Side-chain replacements in a nanobody designed against PTS sugar transporter subunit IIA

The starting design is a 125-residue nanobody (VHH) that sits against its target, PTS sugar transporter subunit IIA from Lactobacillales, mainly through the CDR2 and CDR3 loops. Every structure here is predicted, and every binding outcome is inferred from those predictions rather than measured.

Target sequence: MNLKQAFIENDSIRLGLSADTWQEAVQLAVQPLIDSGAVTSAYYDAIIASTEKYGPYYVLMPGMAMPHAEEGRGVTRNAFALVTLTKAVTFSAGKEVSFLLTLAATDPSIHTTVAIP

Starting binder sequence: DVQLVESGGGLVQPGGSLRLSCAASGRTSSTDSYGWFRQAPGKEREFVVAINWFGSTNDAVSLEGRFTISRDNAKNTVYLQINSLRPEDTAVYYCASNANELGFFYHREEEYDYWGQGTLVTVSS

A model of the two together, with the target as the first chain:
């Protein structure tokens, strides 16, 4: 299943939210997937752990992050969610983020098919 | 196909600095991502640092920020700046690239499609 199909199958866009910390931003970004049942809270924990271990590797361009974990822990089905913030949140190394596209994949290869619009 | 050739390795003293180069040729793209890996004698190859096409970088936390990647798209070249060199930095350093991929894990070797032959850095007194 590709990310386009997962997008169509989920109400996964939430715009104009607020967060004070990068952990809160990640929680907001994962929450639509938790709400839909595509992931459990374990996936959020995995993203936090991966971020602490590797830094914010998923900040791919100015202002934009694609939160995902090293493994599919807590992922029930392939899905993604889009969250925007009204104010950018600073991640480590001074990386600012206001646009978060959360990726959840049961198959690691799904991450390689995502195109940035 | 992309060909990667590392250069700039050699013998350096502890505390010194060294800049490695990785020349990319063939079917390269401005949207390629690059990484540096290293393999010390008797050890497994390990991730050092990566850069994507937007210029966002990620480095191995254990290396304490001593390794900096940069790229020069006009020259199709990627650089690794190594500062405060230590004897444990002795290794063969490899350049690697991945074409047009987003959301991949830069620290995993299997995410990279093309690899150079490596350049040896030896740190001694």
């Amino acid at each position: 299943m590709n990310l386009k199909q997962a997008f169509i199958e989920n109400d996964s866009i939430r715009l104009g939210l607020s967060a004070d910390t990068w952990q809160e931003a990640v929680q907001l970004a994962v929450q639509p997937l938790i709400d839909s049942g595509a992931v459990t809270s374990a996936y959020y924990d995995a993203i936090i752990a991966s971020t602490e271990k590797y830094g914010p590797y998923y900040v791919l361009m100015p202002g934009m992050a694609m939160p995902h974990a090293e493994e599919g822990r807590g992922v029930t089905r392939n899905a993604f969610a889009l969250v925007t913030l009204t104010k950018a949140v600073t991640f480590s190394a001074g990386k600012e983020v206001s646009f978060l596209l959360t990726l959840a994949a049961t198959d690691p290869s799904i991450h390689t098919t995502v195109a940035i619009p | 196909d992309v060909q990667l050739v590392e250069s700039g390795g050699g013998l350096v003293q502890p505390g010194g600095s060294l800049r490695l180069s990785c020349a990319a040729s063939g079917r390269t793209s401005s949207t390629d991502s690059y990484g540096w890996f290293r393999q010390a004698p008797g050890k497994e190859r390990e991730f050092v640092v990566a850069i994507n096409w937007f210029g966002s970088t990620n480095d191995a936390v254990s290396l304490e920020g001593r390794f900096t990647i940069s790229r020069d798209n006009a020259k199709n070249t990627v650089y690794l700046q190594i500062n405060s060199l230590r004897p444990e930095d002795t290794a063969v350093y490899y350049c690697a690239s991945n074409a047009n991929e987003l959301g991949f894990f830069y620290h995993r070797e299997e995410e990279y499609d093309y690899w150079g032959q490596g350049t040896l850095v030896t740190v001694s007194s």

Numbering runs sequentially along each chain and follows no antibody scheme. In the binder's CDR2, Asn52, Ser56 and Asn58 hydrogen-bond to the target backbone at Leu60, Val59 and Tyr57, respectively. Binder Phe54 rests on target Met61, and the backbone of binder Thr57 hydrogen-bonds to target Lys95. From the framework, Val61 meets target Tyr54.

In CDR3, Glu101 lies against target Thr112, Leu102 against target Leu60 and Ile116, and Tyr106 against target Leu60. The backbone of binder Gly103 hydrogen-bonds to target His68, while binder Phe105 settles among target Tyr57, His68, Ala69, Glu70 and His111. Binder His107 touches target Tyr54 and hydrogen-bonds to target Glu70. Each variant is made from, and compared with, the best design so far, called the reference.

(1) What leucine in place of Glu101 does, basically, is leave predicted binding as it was. The glutamate in CDR3 leans on target Thr112, whereas leucine finds no lasting partner, and the hydrogen bond from binder Gly103 to target His68 also disappears. Neither contact appears essential, and the reference stands.

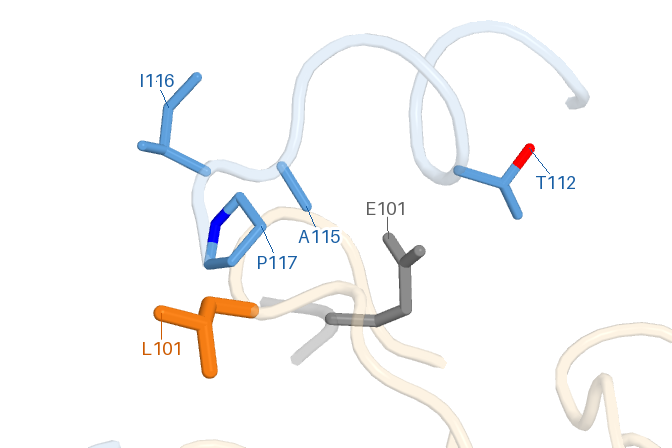
Leucine (orange) in place of binder Glu101 (gray), with target Thr112, Ala115, Ile116 and Pro117 in blue. The close-ups each come from a single predicted structure, whose polar contacts are dashed; the description keeps to bonds found in a majority of the models.

(2) Introduced into the reference, valine in place of Thr57 produces no net change in modelled binding. This CDR2 residue hydrogen-bonds to target Lys95 through its backbone both before and after, which probably explains why exchanging a side-chain hydroxyl for a methyl group matters little. Threonine stays.

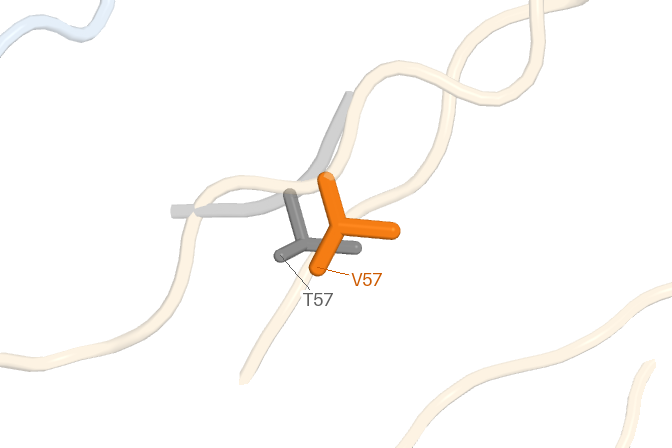
Valine in place of binder Thr57, with no target residue near enough to be drawn.

(3) With phenylalanine in place of Glu101, computed binding is essentially unaffected. The ring trades the glutamate's contact with target Thr112 for the nonpolar Ala115 and Ile116, while binder Phe105 loses touch with target His111. The gain and the losses may offset one another, and the replacement is not kept.

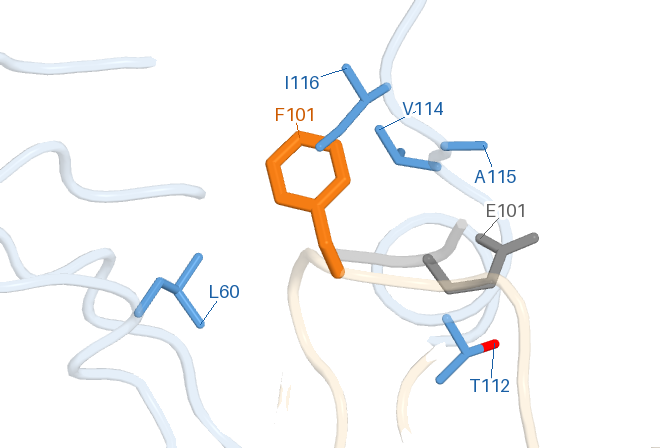
Phenylalanine in place of binder Glu101, with target Leu60, Thr112, Val114, Ala115 and Ile116.

(4) Glycine in place of Glu101 is expected to lower affinity for the target. The binder can no longer be placed reliably. Losing the contact with target Thr112 is an unlikely cause, since leucine and phenylalanine give it up without penalty. More plausibly, glycine makes this part of CDR3 too flexible. Glutamate stays.

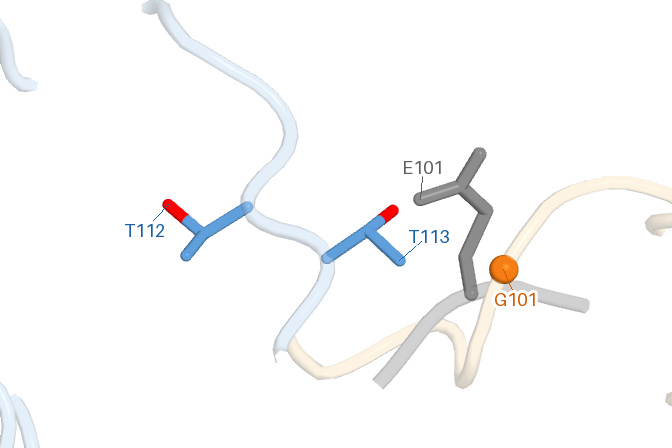
Glycine in place of binder Glu101, with target Thr112 and Thr113.

(5) Together, asparagine in place of Ser56, phenylalanine in place of Glu101 and isoleucine in place of Phe105 basically leave predicted binding where it was. In CDR2, Asn56 preserves the hydrogen bond to the backbone of target Val59 and adds one to Lys95. In CDR3, Phe101 meets target Ala115 instead of Thr112, and Ile105 retains only target His68 from the broad patch that the ring covers. Gains may be masking a loss, but the effects cannot be separated, and none of these replacements is kept.

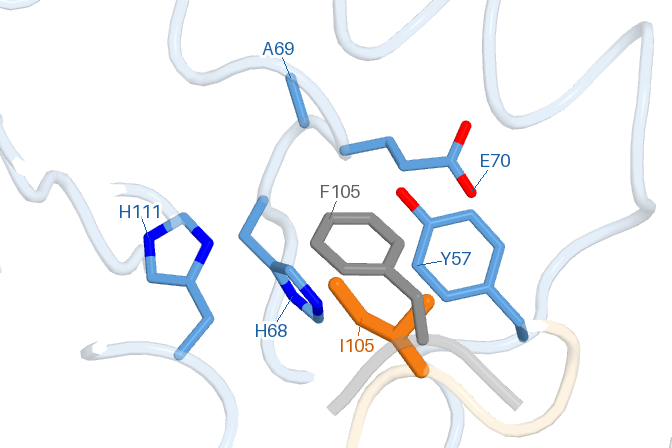
Isoleucine in place of binder Phe105, with target Tyr57, His68, Ala69, Glu70 and His111.

(6) Introduced into the reference, asparagine in place of Gly103, histidine in place of Phe105 and lysine in place of Arg108 produce a loss in predicted binding. In the reference, these CDR3 positions supply, in turn, the backbone bond to target His68, the broad aromatic contact and a glancing approach to target Glu70. The variant has no dependable binding geometry, and by itself does not show which replacement is responsible. It is set aside.

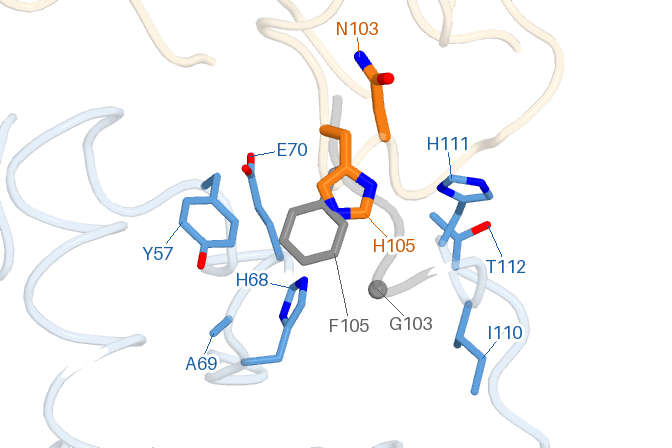
Histidine in place of binder Phe105 and asparagine in place of Gly103, with target Tyr57, His68, Glu70, His111 and neighbours.

(7) With histidine in place of Phe105 alone, modelled binding is worse. The phenylalanine's contacts around target Tyr57 and His68 give way to an uncertain placement, so this replacement could account for the loss in variant 6. Because isoleucine is tolerated in variant 5, albeit with other replacements, the site seems to need a nonpolar side chain more than a ring. Phenylalanine stays.

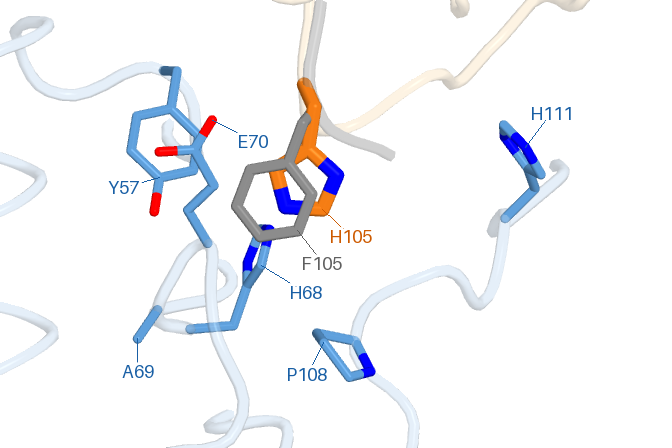
Histidine in place of binder Phe105, with target Tyr57, His68, Ala69, Glu70, Pro108 and His111.

(8) Histidine in place of Gly103 is expected to leave affinity for the target intact. The backbone bond to target His68 is exchanged for contact with target Leu103 and Thr112. Meanwhile, binder Glu101 parts from target Thr112, and binder Phe105 from target His111. The added bulk seems only to redistribute contact, and it is not carried forward.

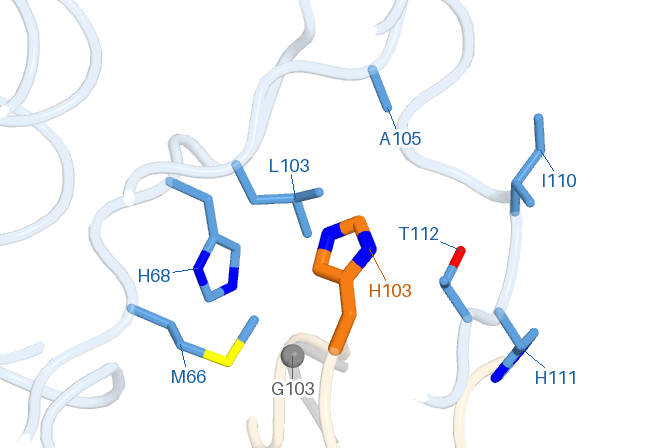
Histidine in place of binder Gly103, with target residues including Met66, His68, Leu103, His111 and Thr112.

(9) What tyrosine in place of Leu102 does, in essence, is leave computed binding unchanged. Leucine lies against target Leu60 and Ile116, whereas the larger ring rests on Ala115, and binder Glu101 loses target Thr112. One nonpolar contact apparently substitutes for another. Leucine stays.

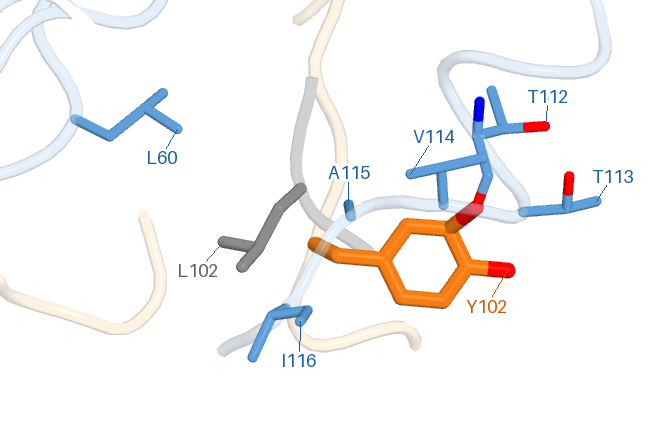
Tyrosine in place of binder Leu102, with target Leu60 and the stretch from Thr112 to Ile116.

(10) Introduced into the reference, glutamine in place of Phe54 produces no net change in predicted binding. Either side chain at this CDR2 position rests on target Met61. The methylene groups of glutamine may provide enough surface to make a ring unnecessary. The reference is unchanged.

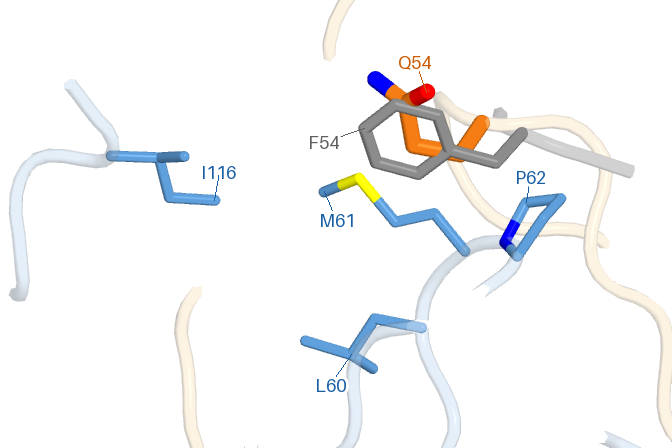
Glutamine in place of binder Phe54, with target Leu60, Met61, Pro62 and Ile116.

(11) With proline in place of Tyr106, predicted binding is better. Contact at this CDR3 position moves from target Leu60 to Tyr57, and binder Asn58 gains a hydrogen bond to the backbone of target Tyr54. Binder Glu101, Leu102 and Gly103 lose their respective contacts with target Thr112, Ile116 and His68. Proline restricts the backbone and sits well against aromatic rings, so it may hold the loop in a shape that outweighs those losses. This variant becomes the reference.

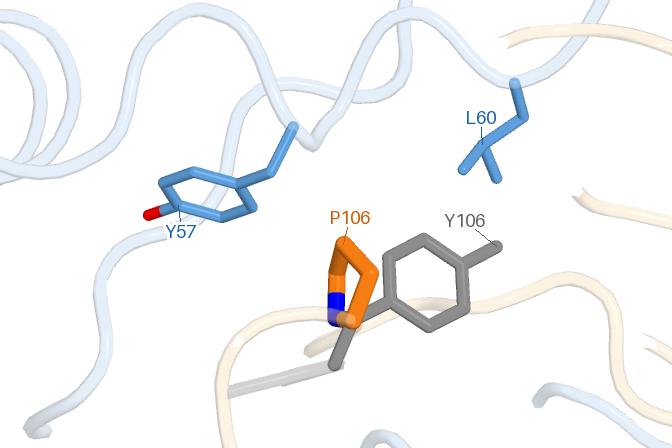
Proline in place of binder Tyr106, with target Tyr57 and Leu60.

(12) Arginine in place of Ser56, glutamine in place of Glu101 and leucine in place of Phe104 are together expected to lower affinity. Arg56 reaches target Met61 but gives up the serine's bond to the Val59 backbone and its contact with Leu60. Gln101 only grazes target Ile116, where the glutamate has no stable partner. In the reference, Phe104 of CDR3 nestles among target Leu60, Met66, His68, Leu103, His111 and Ala115. Leucine keeps the backbone bond to His68 but no longer reaches Leu60, Met66 or Ala115. Binder positions 56 and 104 are both plausible causes, though neither is tested alone, and the variant is dropped.

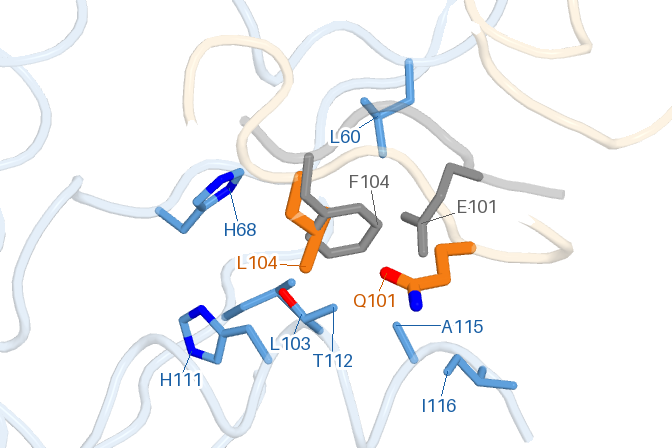
Leucine in place of binder Phe104 and glutamine in place of Glu101, with target residues including Leu60, His68, Leu103, His111 and Ile116.

(13) Tyrosine in place of Asn100 basically leaves modelled binding as it was. Neither side chain at this CDR3 position engages the target consistently, so the extra aromatic surface seems to go unused. The reference stands.

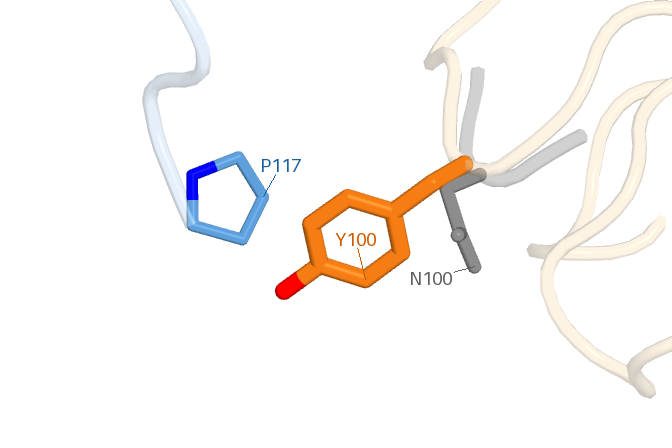
Tyrosine in place of binder Asn100, with target Pro117.

(14) Introduced into the reference, arginine in place of Trp53, tyrosine in place of Asn58 and tyrosine in place of Asn100 produce a gain in predicted binding. In CDR2, position 53 has no lasting target contact before or after. Tyr58 keeps the asparagine's contact with target Tyr57, adds Lys95, and hydrogen-bonds to the target backbone at Val59 instead of Tyr54. Tyr100 merely brushes target Thr112. Binder Phe54 also gains contact with target Leu60, and binder Ser56 shifts its hydrogen bond from the backbone of target Val59 to that of Leu60. The contacts suggest a closer CDR2 fit around a residue offering both a ring and a hydroxyl, but no replacement can be credited individually. All three enter the new reference.

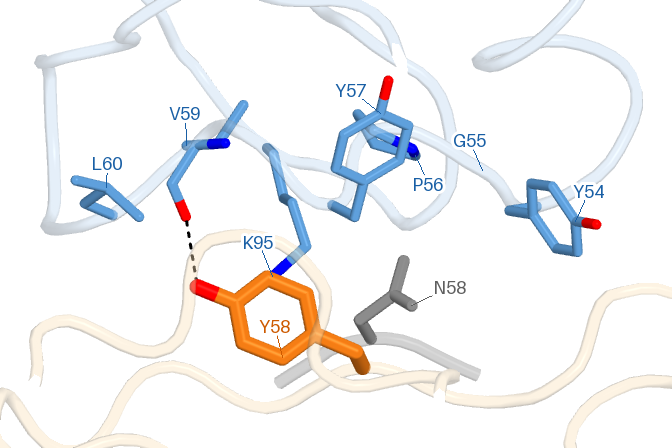
Tyrosine in place of binder Asn58, with target residues including Tyr54, Tyr57, Val59, Leu60 and Lys95.

(15) With lysine in place of Arg108, computed binding is about the same. The arginine in CDR3 only skims target Glu70, while lysine lies against it and forms a salt bridge. Such charge pairs often gain little because both partners must shed water, which may apply here. Arginine stays.

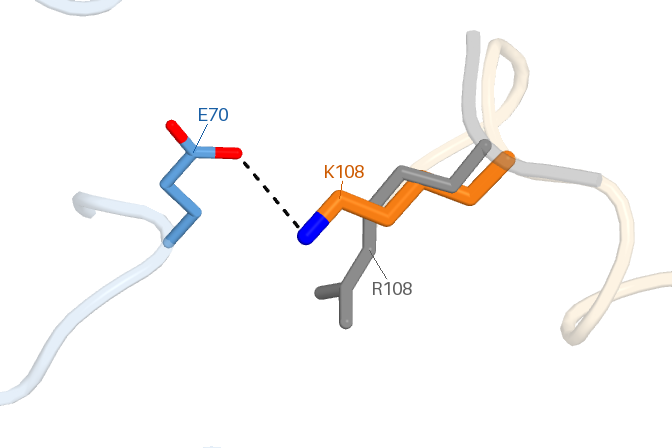
Lysine in place of binder Arg108, with target Glu70.

(16) Threonine in place of Gly103 is expected to raise affinity for the target. Neither residue holds a steady target contact in this background, so the contacts do not explain the gain. A beta-branched residue might stiffen CDR3 in a way that histidine in variant 8 does not, although that variant derives from a different reference. Threonine is carried forward.

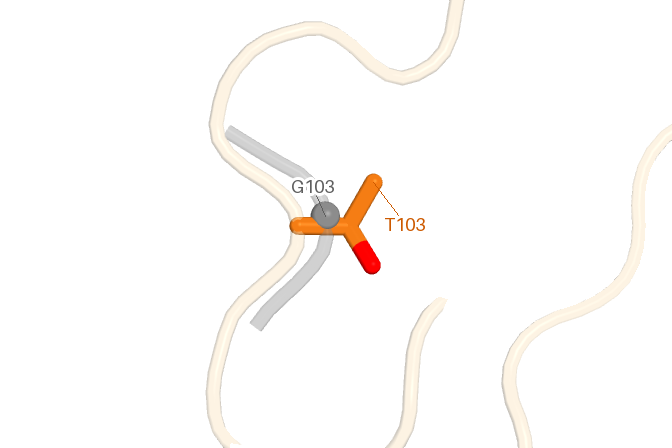
Threonine in place of binder Gly103, with no target residue near enough to be drawn.

(17) What leucine in place of Glu101 does in the updated reference is, basically, leave predicted binding as it was. A faint contact with target Val114 becomes a faint one with Ala115. As in variant 1, the charge here seems dispensable, and the reference stands.

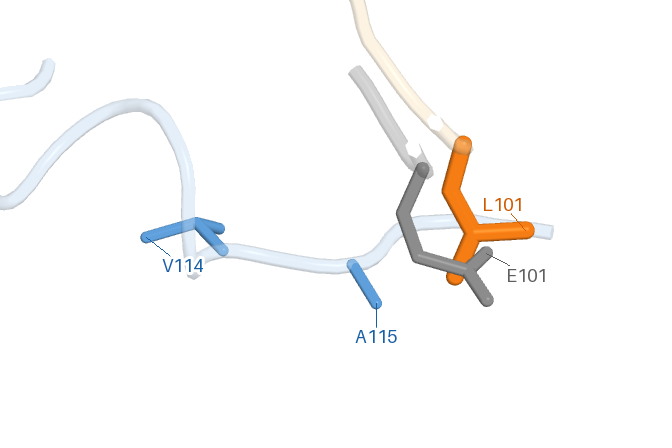
Leucine in place of binder Glu101, with target Val114 and Ala115.

The best design overall is variant 16, which differs from the start by Arg53, Tyr58, Tyr100, Thr103 and Pro106. Its predicted binding is far better than that of the starting design, and its interface is modelled with moderate confidence.

Final binder sequence: DVQLVESGGGLVQPGGSLRLSCAASGRTSSTDSYGWFRQAPGKEREFVVAINRFGSTYDAVSLEGRFTISRDNAKNTVYLQINSLRPEDTAVYYCASNAYELTFFPHREEEYDYWGQGTLVTVSS

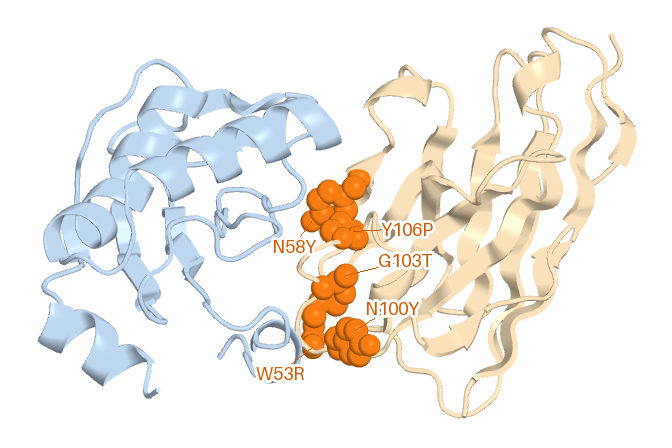
The final complex, with the target in pale blue, the binder in pale orange and the side chains that differ from the start as orange spheres.

The predictions favor a binder whose CDR2 hydrogen-bonds to the target backbone at Val59 and Leu60. Small polar side chains serve at binder positions 52 and 56, along with a tyrosine at 58 that also lies against target Tyr57, although its benefit is seen only together with Arg53 and Tyr100. Binder position 54 covers target Met61 with either phenylalanine or glutamine, and position 57 acts through its backbone.

In CDR3, the predictions favor a nonpolar core on what is probably a restrained backbone. Binder Leu102 covers target Leu60, Met66 and Ile116, and Phe104 fits among target His68, Leu103, His111 and Val114. Binder Phe105 spans target Tyr57 and His68 to Glu70, while His107 rests on target Tyr54 and Tyr57. Proline at binder position 106 and threonine at 103 each improve predicted binding as single replacements. Binder Arg108 forms a salt bridge with target Glu70 in the final model, and lysine does about as well where tried.

The models disfavor glycine at binder position 101, histidine at 105, and the combination of Arg56, Gln101 and Leu104. They also give no reason to add hydrophobic bulk at 101 or a larger ring at 102, where contacts shift without any expected gain in affinity.